How does a small protein hold on to a surface that mixes charged side chains, exposed backbone and scattered greasy patches? Charges need partners, backbone needs well-aimed hydrogen bonds, and nonpolar groups need covering, all in a single pose. That is the problem posed by this site on a bacterial DNA methylase, approached here with a 93-residue minibinder. Nobody measured binding: every structure and outcome below comes from computational prediction.

The target sequence, possibly one domain of the enzyme, is: MLKSKIKNKKIFSEDLGINLKSGKEEELFKWFLACLLFGKPIQQEVAKRTYFEFEKEKILSWEEILKAGWDRLVEILDRGHYVRYDFSTATKLLEISKELKQRYGSLGNLLRQSKNRKDLEAKLQEFKGIGPVTTKIFLRDLSKKTYV

The starting binder is: QKMTLEDYYEILKEKAEELVENGFSKEEALAEIKKIIEANRELYIEYIKEEIKDLPPGEDYDPEENFQDNKMYNLRKISKVIEKKEKKLKKKQ

Co-folded model of the target and the binder:
Amino acid sequence: MLKSKIKNKKIFSEDLGINLKSGKEEELFKWFLACLLFGKPIQQEVAKRTYFEFEKEKILSWEEILKAGWDRLVEILDRGHYVRYDFSTATKLLEISKELKQRYGSLGNLLRQSKNRKDLEAKLQEFKGIGPVTTKIFLRDLSKKTYV
Amino acid sequence: QKMTLEDYYEILKEKAEELVENGFSKEEALAEIKKIIEANRELYIEYIKEEIKDLPPGEDYDPEENFQDNKMYNLRKISKVIEKKEKKLKKKQ
């Protein structure tokens, strides 16, 4: 049947209530966080639920991630039923947030420093755990105004 | 015919319960289960691959990280099971 054959629907930023057209750093980071959660082999509903647990706690920036710390990040991940990957994801979120702070200060700065799409992809993939698939999904929803 | 990751988990769980029945502490039983998983790493990776074959991220996910994530998850589930087993044994006095 048609419904039984619909699988692996693409998740767009708008499906999560994220407004990338706003041009705001906060919305850009929300989409970045969501893409990291979809970067594990897990059901899309679990990753989506987990994103909303982060939104509920207002942990939606590298500042709030670093402030929350490992134990609280694991707790939030577990509430989303992201339990298979909670420990490694909590560690990865902290590492990425620290590197983002140190190297660029913000995702907006990373985008503005990029010379072209290839350079932007390379910069994104400098972060541990961000590969070509995650990068492609993240850039898919961005307008060309936000990058070269 | 083909064993699943869930089937393998059940075998490991039953082994852990047996160890506790035979006097192993929780920590000792989990250490033995960890040894079994690591000794059969290639088999365990095969079970994981089958479990996730239809889920996204493709090439972005590090196989070693994937192995460690799944090992940790199963050990945590088994830890809860054998805590319950220990409580039952204490009721026998």

The binder meets the site with its second helix, its third helix and the loop between them. Facing it are the target's Lys40 to Gln43, Val83 to Lys92, and Gly131 to Thr134. Each candidate carries mutations in the binder and is compared with the baseline, the best design up to that point.

Would you expect Leu55→Val + Tyr73→Asp to help this binder engage the target? No, it is predicted to hinder engagement severely. In the baseline, loop residue Leu55 lies against the target's Pro41, Ile42 and Gln43, while Tyr73, on the third helix, covers the target's Val83 and Arg84. The candidate has no reliable pose to inspect, but both replacements are smaller and plausibly leave those surfaces uncovered.

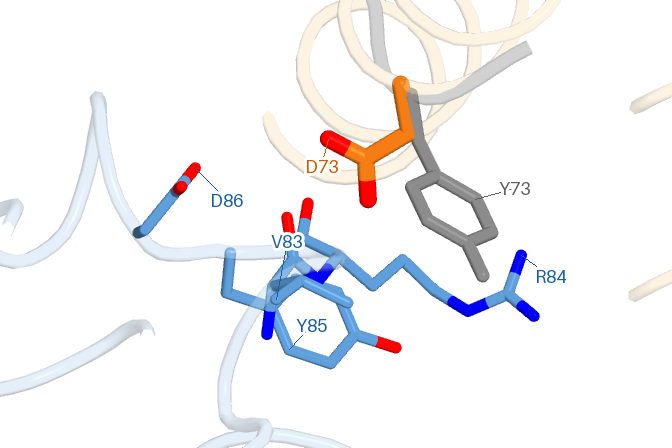
Tyr73→Asp near the target's Val83, Arg84 and Asp86, with the old side chain gray, the new one orange and target residues blue. Here and below, any dashes link polar atoms that lie close in one sampled model; the description keeps to bonds found in a majority of the models.

What's the binding verdict on Asp60→Ser + Tyr73→Phe + Arg76→Ile? Unfavorable: weaker predicted binding, with no settled pose. The binder's Asp60 normally hydrogen-bonds to the target's Thr134 side chain and the backbone of Val133 and Thr134, a job that short, uncharged serine may do poorly. The candidate also gives up a tyrosine hydroxyl and the salt bridge from Arg76 to the target's Asp86, so the blame cannot be assigned.

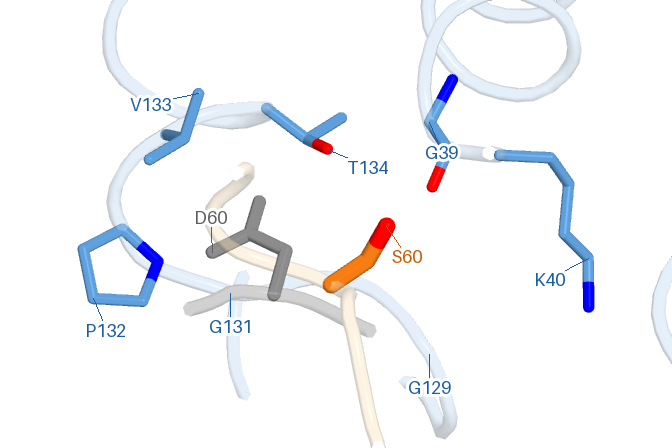
Asp60→Ser beside the target's Gly131, Pro132, Val133 and Thr134.

Would the Ile52→Gly + Asn70→Phe variant bind the target better or worse than the baseline? Far worse, by prediction, and its placement is uncertain. Glycine removes the side chain that rests on the target's Pro41 and may loosen the binder's second helix. Phenylalanine cannot reproduce the hydrogen bond from Asn70 to the target's Arg84.

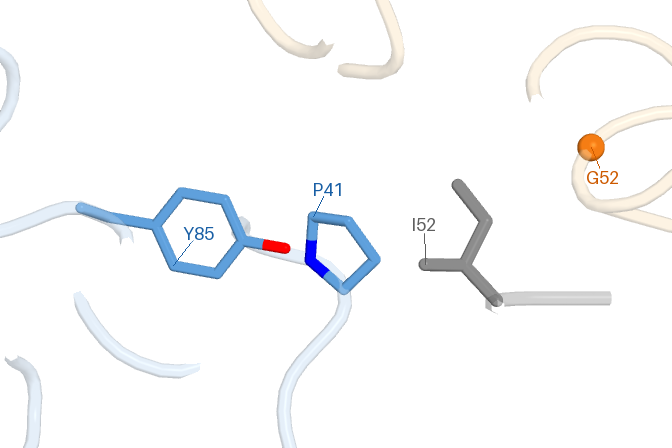
Ile52→Gly near the target's Pro41 and Tyr85.

Should Asp60→Arg + Arg76→His help the binder engage? No, the model expects a large setback and finds no convincing pose. Backbone NH groups, likely partners of the binder's Asp60, suit a carboxylate much better than a long, positive arginine. Histidine, shorter and mostly neutral, is also an unlikely substitute in the salt bridge to the target's Asp86.

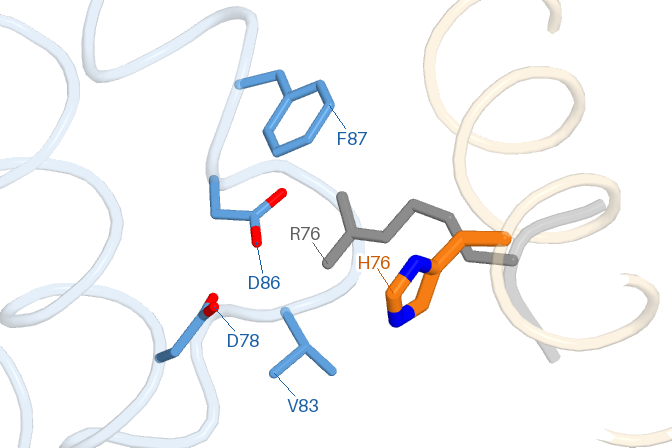
Arg76→His near the target's Val83, Asp86 and Phe87.

What's the verdict on Tyr61→Val + Arg76→Asn? Unfavorable: binding is predicted to weaken. The ring of Tyr61, in the binder's loop, spans the target's Lys40, Pro41 and Tyr85, which valine is probably too small to do. Asparagine lacks the charge to pair with the target's Asp86. Without a dependable pose, both explanations remain inferences.

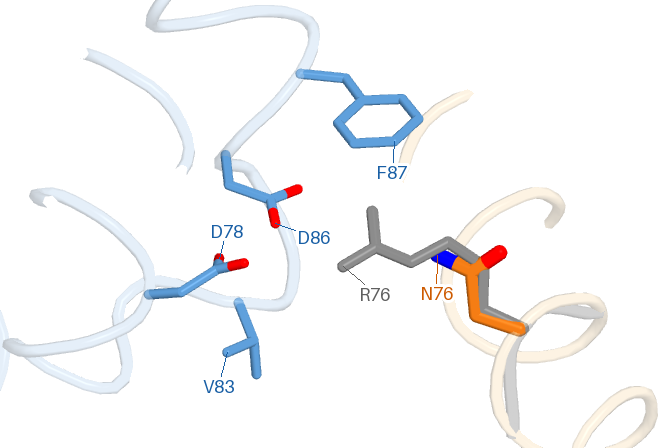
Arg76→Asn alongside the target's Asp86 and Phe87.

Would Glu59→Tyr + Arg76→Ile bind better or worse than the baseline? Better, in the prediction. Glu59 has no lasting contact, whereas tyrosine at this loop position lies across the target's Gly39, Lys40, Pro41 and Val133. Ile76 still touches the target's Phe87 but forfeits the salt bridge.

The pose shifts too: the target's Arg84 trades the binder's Asn70 for Ile48 and Glu51, and the binder's Asp69 lets go of the target's Lys40. The new aromatic cover is a plausible source of the gain, though it is not tested alone. Both mutations enter the baseline.

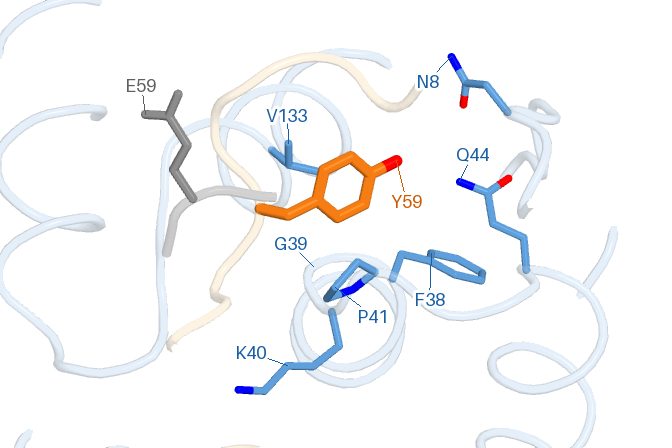
Glu59→Tyr beside the target's Gly39, Lys40, Pro41 and Val133.

Would you expect Asp69→Tyr + Met72→Leu to help? No, engagement should suffer badly, and the model cannot place the binder with confidence. Asp69 sits on the third helix against the target's Arg84, Tyr85 and Phe87, hydrogen-bonding to Ser88. A bulky ring may not fit so enclosed a polar spot, and branched leucine may meet the target's Phe87 differently from flexible Met72.

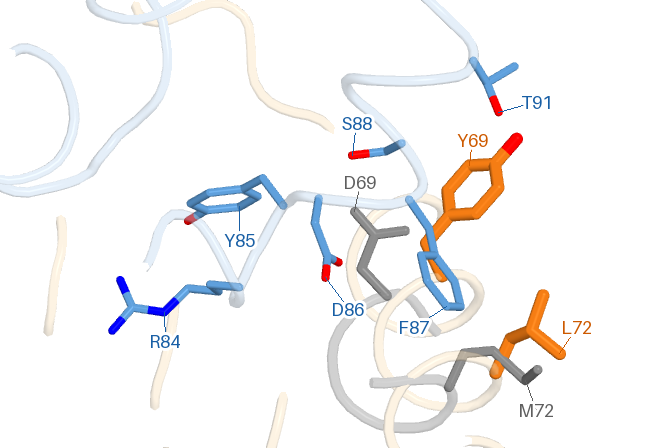
Asp69→Tyr + Met72→Leu near the target's Tyr85, Phe87 and Ser88.

How does binding fare with Leu5→Val + Tyr44→Phe + Glu65→Leu? Very unfavorably: it is computed to be much weaker, with no trustworthy pose. The binder's Leu5 rests on the target's Arg84, which its Tyr44 only grazes. The sharpest chemical change is on the third helix, where Glu65 pairs with the target's Lys40 and Lys92, and leucine offers neither lysine a countercharge.

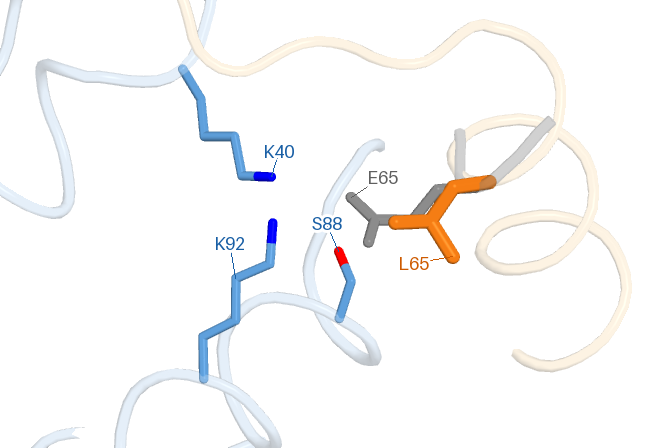
Glu65→Leu near the target's Lys40, Ser88 and Lys92.

Would the Pro57→Asp + Tyr73→His variant bind better or worse? Worse than the baseline, the model says. His73 hydrogen-bonds to the target's Asp86 and Val83 backbone, where tyrosine simply lay against Val83 and Phe87. But Asp57 loses proline's faint touch on the target's Val133, and the pose moves, pulling the binder's Ile52 and Leu55 off the target's Pro41. The added hydrogen bonds apparently fail to repay the lost packing.

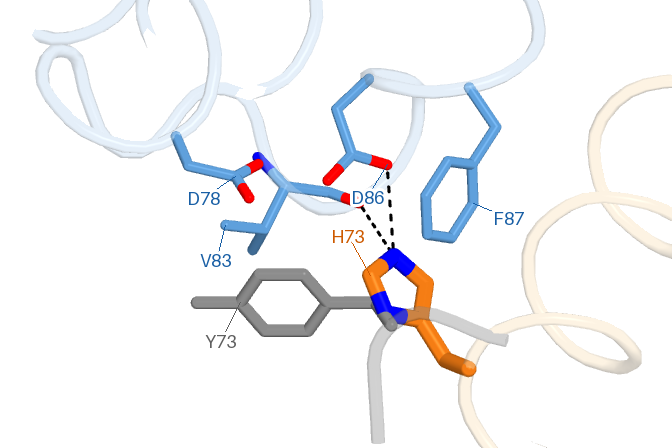
Tyr73→His near the target's Val83, Asp86 and Phe87.

Should Gly58→Asn + Ile76→Arg + Lys77→Leu aid engagement? Yes, it is predicted to help. In the loop, Asn58 hydrogen-bonds to the backbone of the target's Phe38, replacing glycine's backbone bond to Val133. The restored Arg76 pairs with the target's Asp86 and also bonds to the Val83 backbone. Position 77 has no steady contact before or after.

As the pose adjusts, the binder's Leu55 picks up the target's Ile42 and Gln43, and its Pro56 meets Gln44, while Ile48 and Glu51 release the target's Arg84. The credit cannot be divided, and all three mutations are carried forward.

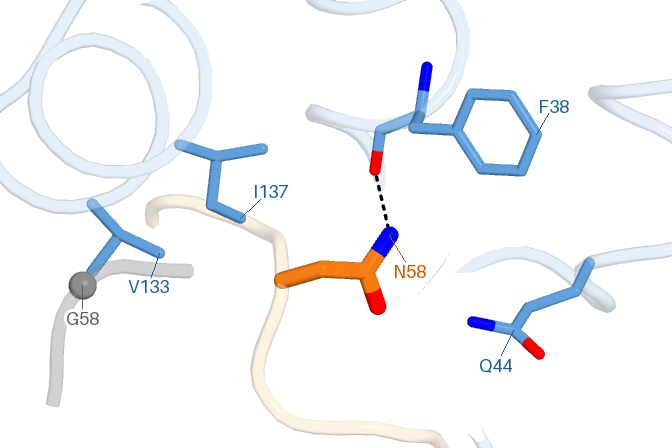
Gly58→Asn near the target's Phe38, Gln44 and Val133.

What's the binding verdict on Tyr59→Glu + Asp69→Tyr? Strongly unfavorable in the model, which yields no clear pose. The first mutation takes the ring off the target's Gly39, Lys40 and Pro41. The second removes a carboxylate that, in this baseline, pairs with the target's Lys40 and bonds to Ser88. Lys40 thus stands to lose both cover and a charge partner.

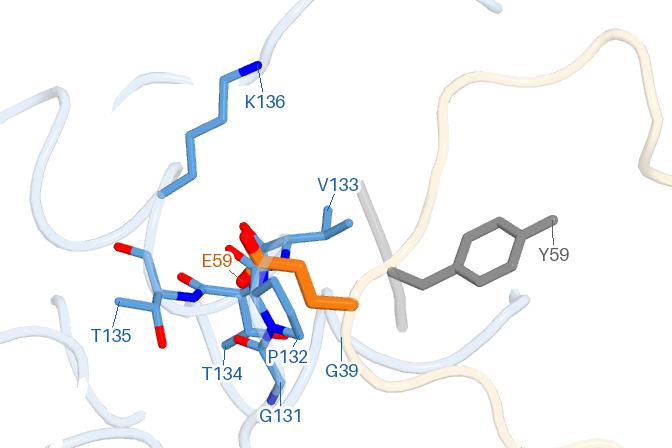
Tyr59→Glu near the target's Gly39, Val133 and Thr134.

Would Ile52→His + Leu55→Tyr bind better or worse than the baseline? Far worse, according to the prediction. Yet His52 still touches the target's Pro41, and Tyr55 still touches Pro41, Ile42 and Gln43, so the contacts do not explain the drop. Perhaps these more polar rings fit the patch less snugly than aliphatic side chains.

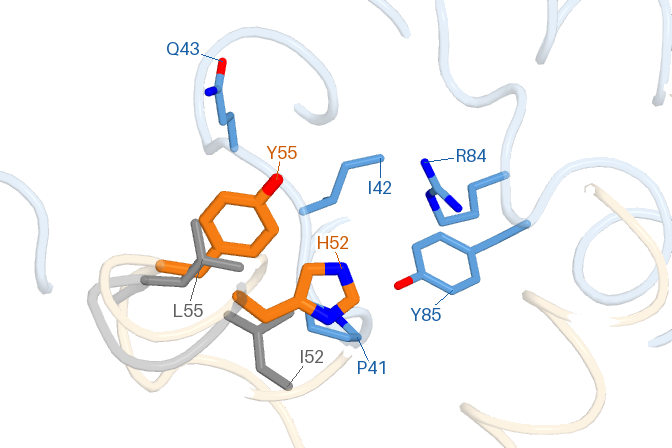
Ile52→His + Leu55→Tyr beside the target's Pro41, Ile42 and Gln43.

Would you expect Glu51→Asp + Tyr73→Trp to help the binder engage? Yes, modelled engagement improves. Glu51, on the second helix, has no steady partner in the baseline, but the shorter aspartate forms a salt bridge with the target's Arg84. Trp73 lies on the target's Val83 and Arg84 as tyrosine did, presenting a broader ring. Arginine suits this combination, having a charged tip to pair and a nonpolar stem to cover. Either mutation may drive the gain, and both join the baseline.

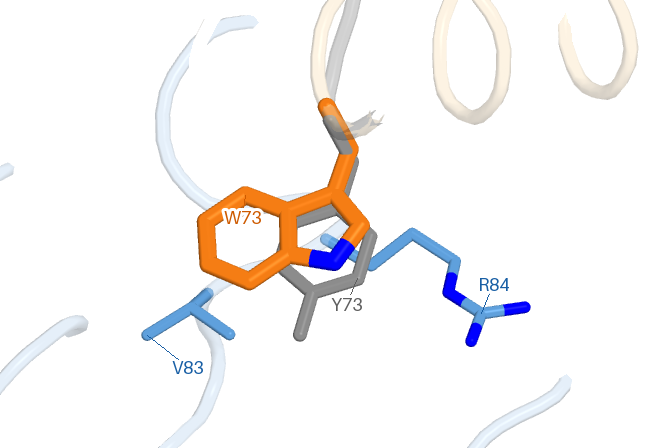
Tyr73→Trp against the target's Val83 and Arg84.

What's the verdict on Tyr59→Leu + Asp60→Gln? Unfavorable: much weaker predicted binding and an unresolved pose. Asp60 is by now bonded to the backbone of the target's Gly131, Val133 and Thr134, and longer, neutral glutamine probably cannot match that arrangement. Next door, leucine lacks the flat face that Tyr59 lays over the target's Gly39 to Pro41.

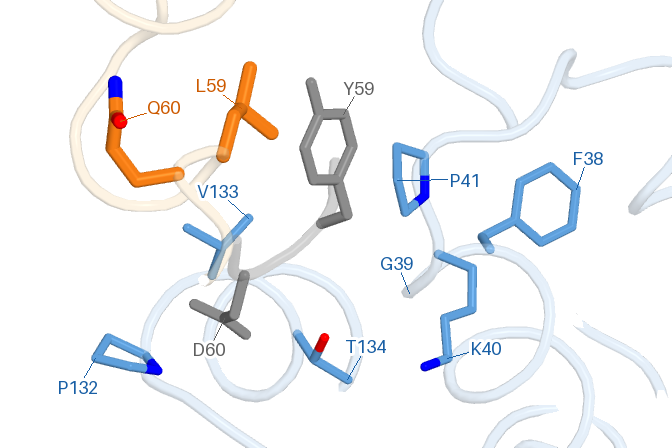
Tyr59→Leu + Asp60→Gln near the target's Gly39, Pro41, Val133 and Thr134.

Would the Leu55→Trp + Asn70→Trp + Trp73→Asp variant bind better or worse? Far worse, as computed, with no credible pose. Tryptophan may crowd Leu55's place by the target's Pro41. The other two mutations strip the target's Arg84 of its hydrogen bond with Asn70 and its aromatic cover, and the added negative charge evidently does not rescue the combination.

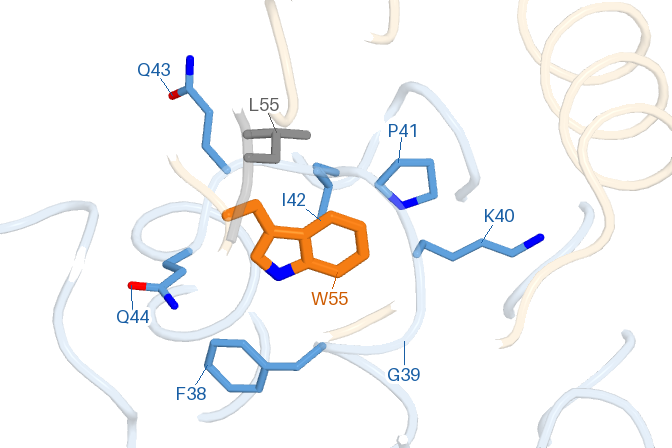
Leu55→Trp beside the target's Pro41, Ile42 and Gln43.

Should Asn58→Gly + Tyr59→Glu help engagement? No, it is expected to hinder it. These reversions to the starting residues break the bond to the target's Phe38 backbone, leaving Gly58 just brushing Val133. Glu59 touches the target's Gly39 and finds a hydrogen bond to Thr134, but no longer covers Lys40 or Pro41. The trade suggests that this pair of loop positions matters to the earlier gains.

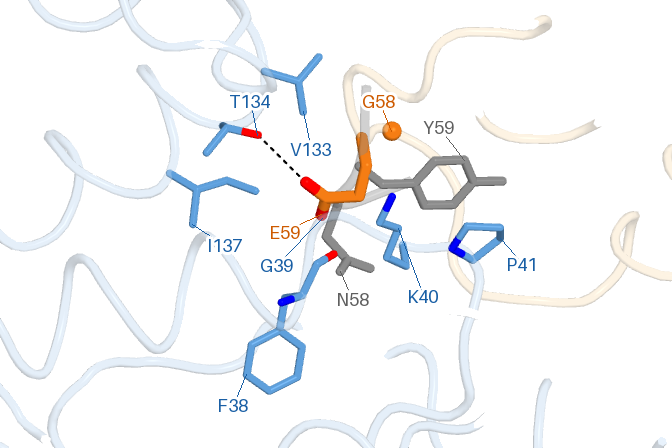
Asn58→Gly + Tyr59→Glu near the target's Phe38, Gly39, Pro41 and Thr134.

What's the binding verdict on Pro56→Thr + Asp69→Tyr? Unfavorable: predicted binding is much weaker. Thr56 keeps proline's contact with the target's Gln44 and adds Asn8. Tyr69 leans on the target's Tyr85 and Ser88, but the Ser88 hydrogen bond and Lys40 salt bridge vanish, and the binder's Glu65 loses Lys40 too. Every candidate containing Tyr69 has fared badly, which implicates it, although it never appears alone.

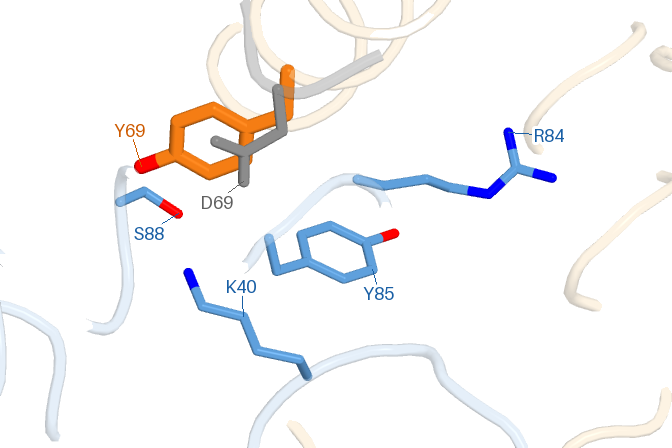
Asp69→Tyr near the target's Lys40, Tyr85 and Ser88.

Would Tyr59→Leu + Arg76→Glu bind better or worse than the baseline? Far worse, the prediction indicates. Leu59 touches the target's Val133 instead of Gly39 to Pro41, and the binder's Asn58 loses its bond to the target's Phe38. Glu76 stays on the target's Phe87 but replaces the salt bridge with a likely repulsion from Asp86. Extra packing on Phe87 by the binder's Met72 and Trp73 does not make up the difference.

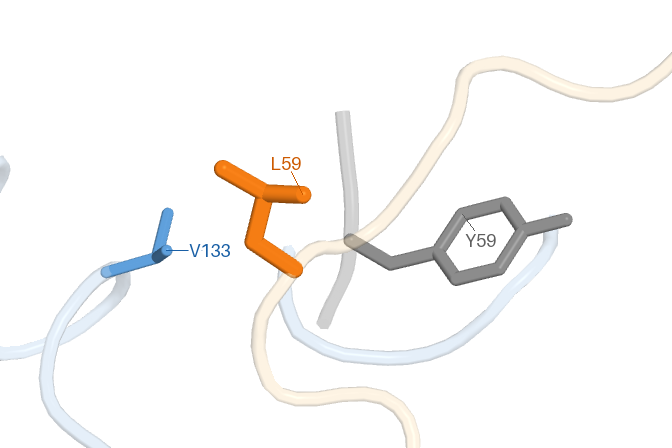
Tyr59→Leu near the target's Val133.

The best design overall is therefore the baseline established by Glu51→Asp + Tyr73→Trp. It also carries Gly58→Asn, Glu59→Tyr and Lys77→Leu, with Arg76 back as it began. It is predicted to bind far better than the starting binder, through a confidently modelled interface.

Its sequence is: QKMTLEDYYEILKEKAEELVENGFSKEEALAEIKKIIEANRELYIEYIKEDIKDLPPNYDYDPEENFQDNKMWNLRLISKVIEKKEKKLKKKQ

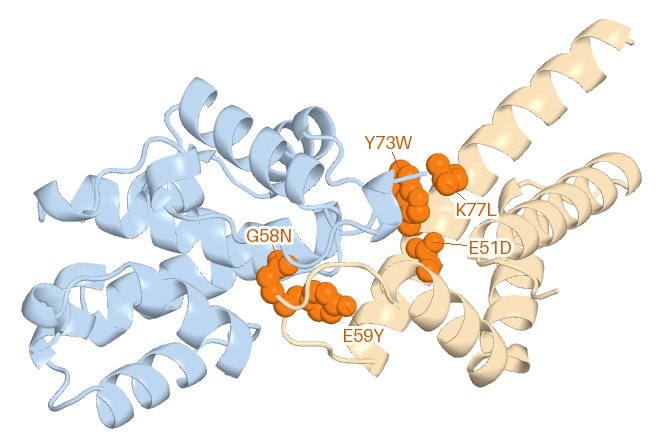
The final complex, with the target pale blue, the binder pale orange and side chains that differ from the start shown as orange spheres.

So what does this target want? Around its Pro41, the predictions favor medium aliphatic side chains at binder positions 52 and 55 and a tyrosine at 59. Along its exposed backbone they favor short polar groups: the binder's Asn58 for the target's Phe38, and Asp60 for Gly131 to Thr134. The target's Lys40 and Lys92 are best met by the binder's carboxylates, Glu65 for both and Asp69 for Lys40. Its Arg84 is served by the binder's Asp51, Asn70 and a large aromatic at 73. Arginine at 76 complements the target's Asp86 and Phe87, though one improved candidate managed with isoleucine.

The predictions disfavor candidates that replace the carboxylates at 60, 65 or 69, shrink or enlarge the side chains at 52 and 55, remove the ring at 59, or put an acid at 73 or 76. Because mutations always come in groups here, these preferences are inferred from patterns across candidates, and each still awaits a test on its own.